The target is an archaeal cytidylate kinase, possibly a single domain of it: MIICLSGLPGSNTANISKLLALQLGIKYLSKEALLRKIAKLNKKTLQETEQEVASEEFVEKLRKLLLSEAKNDHVIIDWPLACWAMSEAELRVFLYSAPKQRAEKIIKKEKIPLSDAKRKIDEEEQKLRQNMLKLLGVNIYDVKNFDLAINVDKVGMEGAASVIIRYLKNVKMR

The starting binder is a nanobody, numbered sequentially along its chain: QVQLQESGGGLVQPGGSLRLSCAASGTISSLKNAGWYRQAPGKERELVASIILAGIIKYAESVEGRFTISRDNVKNTLYLQMNSLKPEDTAMYYCRDLQTDSWGQGTQVTVSS

The two are predicted to dock like this:
Amino acid sequence: MIICLSGLPGSNTANISKLLALQLGIKYLSKEALLRKIAKLNKKTLQETEQEVASEEFVEKLRKLLLSEAKNDHVIIDWPLACWAMSEAELRVFLYSAPKQRAEKIIKKEKIPLSDAKRKIDEEEQKLRQNMLKLLGVNIYDVKNFDLAINVDKVGMEGAASVIIRYLKNVKMR
Amino acid sequence: QVQLQESGGGLVQPGGSLRLSCAASGTISSLKNAGWYRQAPGKERELVASIILAGIIKYAESVEGRFTISRDNVKNTLYLQMNSLKPEDTAMYYCRDLQTDSWGQGTQVTVSS
């Protein structure tokens, strides 16, 4: 079983994914863990592997790795590229947080002024959108890629995990 | 630490039925997040069925409709009801507690005429 969580920068996706993994008793695979696994399989450095991330060849390697990891196990992934790539996932969730709320979390985490946090969010989103459109020809955050969207500003981290668990209990998995 | 003991394996004819049991002991195991796995000779171990939080159930495609996973909360026991058994179901069957990543020793299921 593969469960993918996605969100824009500052959406608290990693912490929600870790909480969900703990509550379900299943594995969490971070972007960094997946990059290290792909680097090892291809006998490349982590830096060389990161430079290939937006290629079709890398996306196919990522898909193969994830299908292998889920063959006899259950995994939660919080990488937006992986979430877009994995149409075979049993559940793909978009964690929505408003720009102001995302800025506030970045301020708290990085201890920077509000103006710097807003600029960082705008720059990262624009860069990510441009790179994915330029290299892959896709919008990895397109709502069509997700089975469920949750407003995390309204329900919080524990609420988001509870909604996902309730959804999974009501979905007939085959 | 959890200790898992499988039982209920054996020799059956094609079309027969078996019920596997997995008893858990220990202070932290309840088999709330658990699964049945199988390994045929010369093959890798594969997931047969899993149950998470007593309500999130997944079956391997090859066994869906024939096998049923269930759990007894009072006895702390995981079950696998296997119906309409086929020769390709022949394998060693293992119980796994997903929370502790603990495995049983296995029980042999052989389907032969």
């Amino acid at each position: 079983m593969i469960i993918c969580l996605s969100g824009l920068p500052g959406s608290n996706t990693a912490n929600i994914s870790k909480l969900l993994a703990l509550q379900l008793g299943i594995k969490y695979l971070s972007k960094e863990a997946l990059l290290r696994k792909i680097a090892k399989l291809n006998k490349k450095t982590l830096q060389e592997t990161e430079q290939e991330v937006a290629s079709e060849e890398f996306v196919e390697k990522l898909r193969k790795l994830l299908l292998s990891e889920a063959k006899n196990d259950h995994v939660i992934i919080d990488w937006p590229l992986a979430c877009w790539a994995m149409s075979e996932a049993e559940l793909r969730v978009f964690l929505y947080s408003a720009p102001k709320q995302r800025a506030e979390k970045i301020i708290k985490k990085e201890k920077i002024p509000l103006s710097d946090a807003k600029r960082k969010i705008d720059e990262e989103e624009q860069k990510l959108r441009q790179n994915m459109l330029k290299l892959l020809g896709v919008n990895i955050y397109d709502v069509k890629n997700f089975d469920l969207a949750i407003n995390v500003d309204k329900v919080g981290m524990e609420g988001a995990a509870s909604v996902i668990i309730r959804y999974l209990k009501n979905v007939k998995m085959r | 630490q959890v200790q898992l003991q499988e039982s209920g394996g054996g020799l059956v004819q094609p079309g027969g039925s078996l019920r596997l049991s997995c008893a858990a002991s220990g202070t932290i195991s309840s088999l709330k997040n658990a699964g049945w796995y199988r390994q045929a000779p010369g093959k890798e171990r594969e997931l047969v069925a899993s149950i998470i939080l007593a309500g999130i159930i997944k079956y391997a495609e090859s066994v869906e409709g024939r096998f049923t996973i269930s759990r007894d909360n009072v006895k702390n026991t995981l079950y696998l009801q296997m119906n309409s058994l086929k020769p390709e179901d022949t394998a060693m069957y293992y119980c796994r507690d997903l929370q502790t990543d603990s495995w049983g020793q296995g029980t042999q299921v052989t389907v032969s005429s």

The site in question spans helical stretches of the target at Leu22–Leu24 and Ile165–Lys172, strand residues Met1 and His74, and loop residues including Gly25, Ile26, Asn72, Asp73 and Glu90. All structures and binding effects here come from calculation, not experiment. Each step modifies the best design so far, called the parent.

## Step 1: Positions 50 and 98

Q: The starting nanobody has no reliable docking position, so no contacts can be assigned. What does Ser50→Leu + Leu98→Phe, in CDR2 and CDR3, do?

A: The pair is predicted to be deleterious. With both side chains enlarged, the binder still finds no dependable pose.

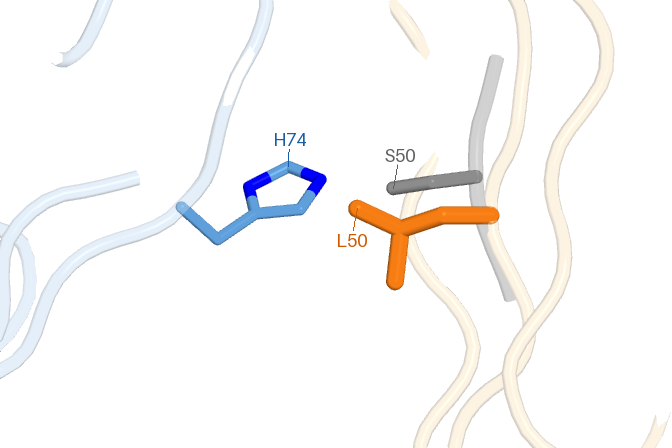
Ser50→Leu with target His74, showing the old side chain in gray, the new in orange and the target in blue. Each close-up shows one of several predicted models, with close polar atoms joined by dashes; a bond that most other predictions lack is treated as absent in the text.

## Step 2: Position 55

Q: What about Gly55→Leu, at a CDR2 position with no assignable contacts?

A: This replacement is predicted to be deleterious, and docking stays uncertain. Leucine restricts a backbone more than glycine does, but no contacts are available to test that explanation.

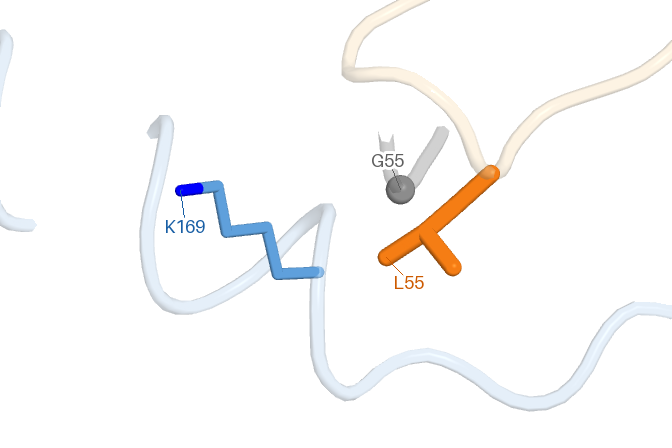
Gly55→Leu with target Lys169.

## Step 3: Position 50

Q: Ser50 has no known partner. How does Ser50→Arg, a long, positively charged substitute, fare?

A: The predicted effect is deleterious. No convincing complex emerges, so the cause is unknown.

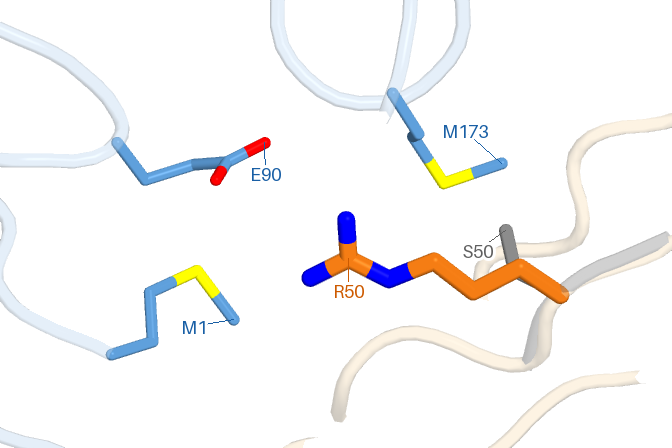
Ser50→Arg with target Met1, Glu90 and Met173.

## Step 4: Positions 33 and 52

Q: What follows from Asn33→Asp + Ile52→Asn, which makes two unplaced residues in CDR1 and CDR2 more polar?

A: Together they are predicted to be deleterious. The pose remains unresolved, and their effects cannot be separated.

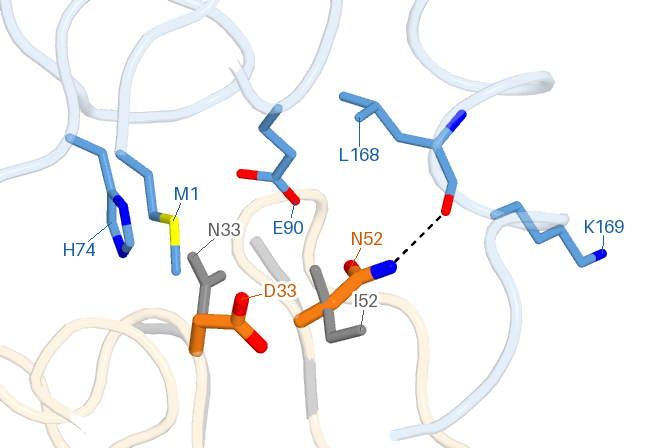
Asn33→Asp + Ile52→Asn with target Met1, His74, Glu90, Leu168 and Lys169.

## Step 5: Position 29

Q: Ser29 in CDR1 also has no assigned contacts. What happens when Ser29→Ala removes its hydroxyl?

A: The change is predicted to be strongly beneficial, and this design becomes the parent. The binder now has a defined pose, yet Ala29 makes no consistent contact with the target. The contacts do not explain the gain, though an indirect effect on loop shape is possible.

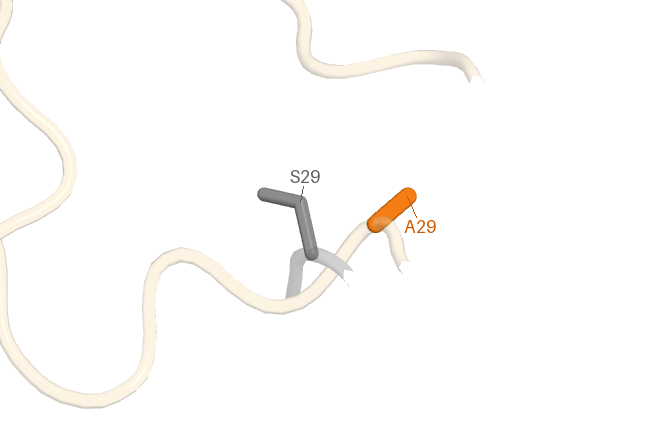
Ser29→Ala, with no target residue near enough to draw.

## Step 6: Positions 33 and 53

Q: Binder Asn33 hydrogen-bonds to the backbone of target Leu24 and Gly25, while Leu53 rests against Gln23, Leu24 and Gly25. What does Asn33→Tyr + Leu53→Tyr do?

A: It is predicted to be strongly deleterious, and the pose becomes unreliable. Two aromatic rings may crowd this helix end, although either replacement could be responsible.

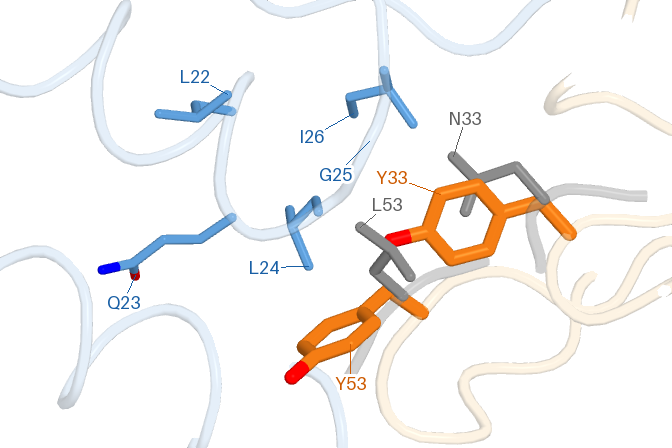
Asn33→Tyr + Leu53→Tyr with target Leu22 through Ile26.

## Step 7: Position 56

Q: Binder Ile56, in CDR2, lies against target Leu168 and Lys169. How does Ile56→Glu play out?

A: A strongly deleterious effect is predicted, with no trustworthy pose left. Glutamate could in principle pair with the lysine, but losing nonpolar contact and placing a charge beside Leu168 probably cost more.

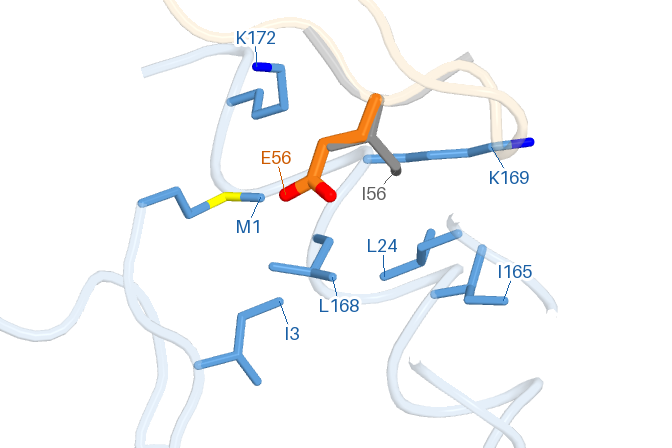
Ile56→Glu with target Leu24, Ile165, Leu168, Lys169 and Lys172.

## Step 8: Positions 50 and 56

Q: Binder Ser50 hydrogen-bonds to target His74, and Ile56 meets Leu168 and Lys169. What is the effect of Ser50→Arg + Ile56→Val?

A: The combination is predicted to be strongly deleterious, leaving the docking undefined. Arginine may be too long for serine's place beside the histidine, but this step cannot apportion the loss.

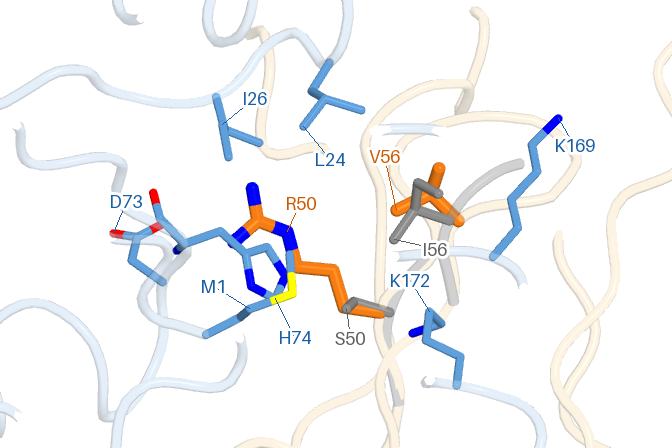
Ser50→Arg + Ile56→Val with target Leu24, Ile26, His74 and Lys169.

## Step 9: Positions 53 and 96

Q: Binder Leu53 covers target Gln23–Gly25. Arg96, in CDR3, forms a salt bridge with Asp73 and a hydrogen bond to the Asn72 backbone. What comes of Leu53→Thr + Arg96→Gln?

A: The prediction is strongly deleterious, and the binder no longer settles into place. Threonine offers less nonpolar surface and glutamine lacks the charge, so either loss could matter.

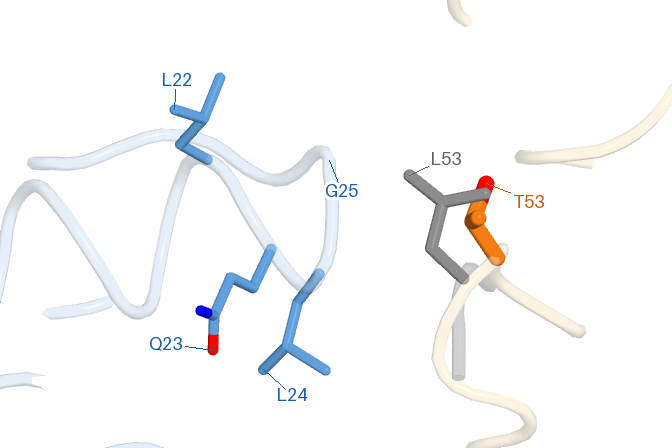
Leu53→Thr with target Leu22, Gln23, Leu24 and Gly25.

## Step 10: Positions 56 and 58

Q: Binder Ile56 touches target Leu168 and Lys169, while Lys58 leans on His74 and forms a salt bridge with Glu90. What does Ile56→Val + Lys58→Tyr bring?

A: The pair is predicted to be beneficial, and both replacements enter the parent. Val56 sits against Leu24 and Leu168, and Tyr58 spreads across Met1, His74 and Glu90. Binder Ala54 gains contact with Ile165, while Asn33 and Leu47 each give up a hydrogen bond.

Better packing plausibly outweighs the lost polar contacts, though neither replacement can claim the credit alone. Since valine is tolerated here, Arg50 becomes the likelier cause of the loss in step 8.

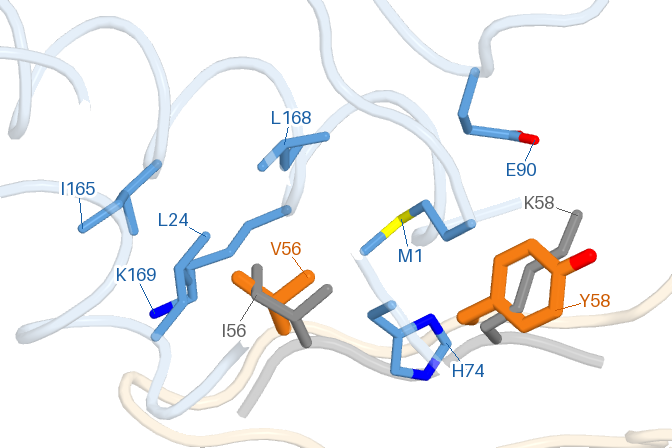
Ile56→Val + Lys58→Tyr with target Met1, Leu24, His74, Glu90 and Leu168.

## Step 11: Position 57

Q: Binder Ile57 only grazes target Lys172. What does Ile57→Leu do?

A: It is predicted to be deleterious. Leu57 has no lasting target contact, and the binder shifts. Framework Tyr37 trades its contacts with Asn72 for a hydrogen bond to Asp73, and Asn33 loses its bond to Gly25. Isoleucine may help position CDR2 more than it grips the target.

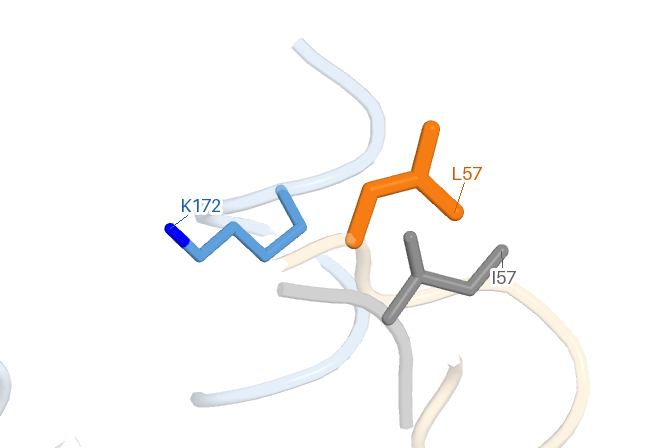
Ile57→Leu with target Lys172.

## Step 12: Position 52

Q: Binder Ile52 nestles against target Leu24 and Ile26. What does the same isomer swap, Ile52→Leu, do here?

A: This one is predicted to be beneficial and is carried forward. Leu52 contacts Ile26 and His74, and binder Ser50 now also fits against His74. Moving the branch point outward apparently suits the surface around the histidine without changing the side chain's nonpolar character.

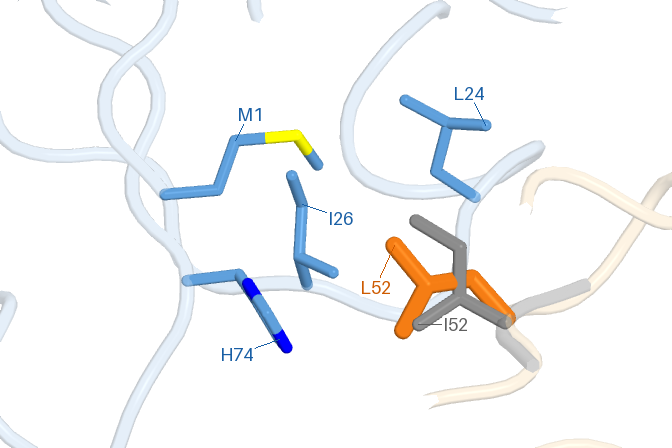
Ile52→Leu with target Met1, Leu24, Ile26 and His74.

## Step 13: Position 96

Q: Binder Arg96 still pairs with target Asp73 and bonds to the Asn72 backbone. What happens with Arg96→Tyr?

A: This single replacement is predicted to be strongly deleterious, and confidence in the pose disappears. Tyrosine cannot form the salt bridge, nor could glutamine in step 9, suggesting that arginine's charge and reach anchor this loop.

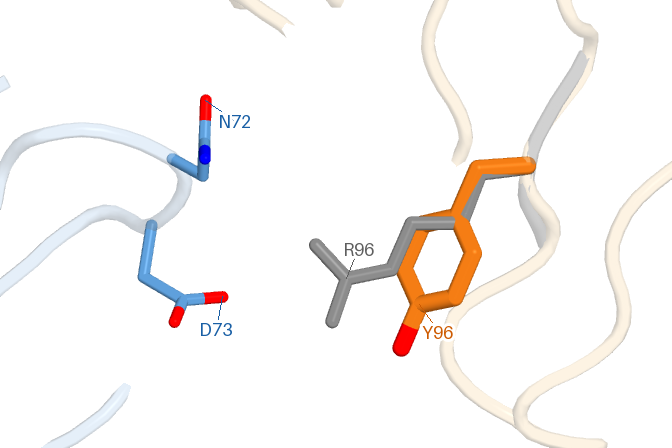
Arg96→Tyr with target Asn72 and Asp73.

## Step 14: Position 53

Q: Binder Leu53 lies over target Leu24 and Gly25, and its backbone hydrogen-bonds to that of Leu24. How does Leu53→Val fare?

A: The model predicts a strongly deleterious change. Val53 touches Gln23 and Leu24 but loses Gly25 and the backbone bond. Binder Asn33 gains a bond to Leu24, while Arg96 loses its salt bridge. Like threonine earlier, valine is shorter and branches near the backbone, which may spoil the fit at this helix end.

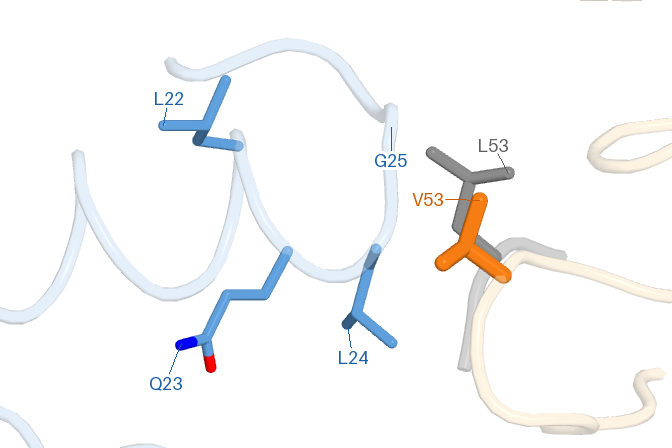
Leu53→Val with target Leu22, Gln23, Leu24 and Gly25.

## Step 15: Position 56

Q: Binder Val56 sits against target Leu24 and Leu168. What does Val56→Asn, similar in size but polar, do?

A: Its predicted effect is strongly deleterious. Asn56 touches Leu24 and Lys169 and hydrogen-bonds to the Ile165 backbone, but leaves Leu168. Binder Leu52 regains Leu24, while packing is lost between Ser50 and His74 and between Tyr58 and Glu90. Taken with the glutamate result, this suggests that the patch prefers a nonpolar side chain, even over an added hydrogen bond.

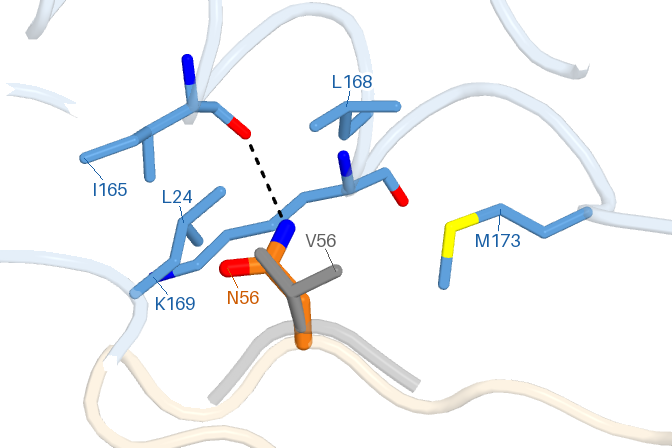
Val56→Asn with target Leu24, Ile165, Leu168 and Lys169.

## What the target favors

The best design, from step 12, carries Ser29→Ala + Ile52→Leu + Ile56→Val + Lys58→Tyr. It has a confidently modelled interface and is predicted to be far better than the start.

Its sequence is: QVQLQESGGGLVQPGGSLRLSCAASGTIASLKNAGWYRQAPGKERELVASILLAGVIYYAESVEGRFTISRDNVKNTLYLQMNSLKPEDTAMYYCRDLQTDSWGQGTQVTVSS

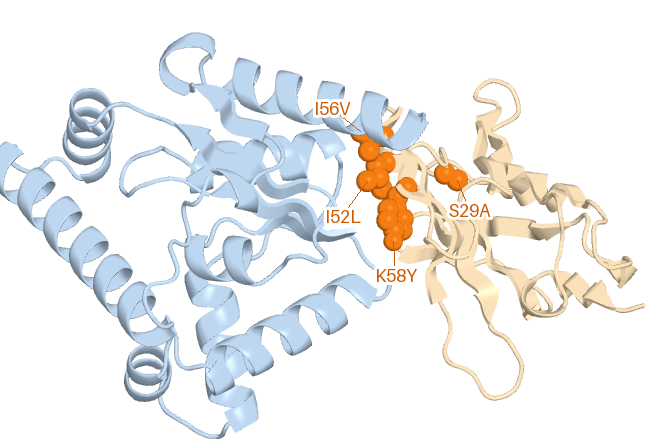
The final complex, with the target pale blue, the binder pale orange and the replaced side chains as orange spheres.

The predictions favor a closely fitted, largely nonpolar CDR2. Binder Leu52 meets target Ile26 and His74, Leu53 covers Leu24 and Gly25, and a small aliphatic residue at 56 faces Leu24 and Leu168. Alongside Val56, aromatic Tyr58 spans Met1, His74 and Glu90. Ala29 and Ile57 seem to help indirectly.

Polar contacts surround this core. Binder Arg96 pairs with target Asp73, small Ser50 bonds to His74, and Asn33 bonds to the Gly25 backbone. In the framework, Tyr37 and Leu47 hydrogen-bond to Asn72 and Glu44 pairs with Lys71, although these three positions are never varied.

The predictions argue against polar or charged residues at 56, shortening Leu53 and giving up arginine at 96. More tentatively, they also disfavor bulky side chains at 50.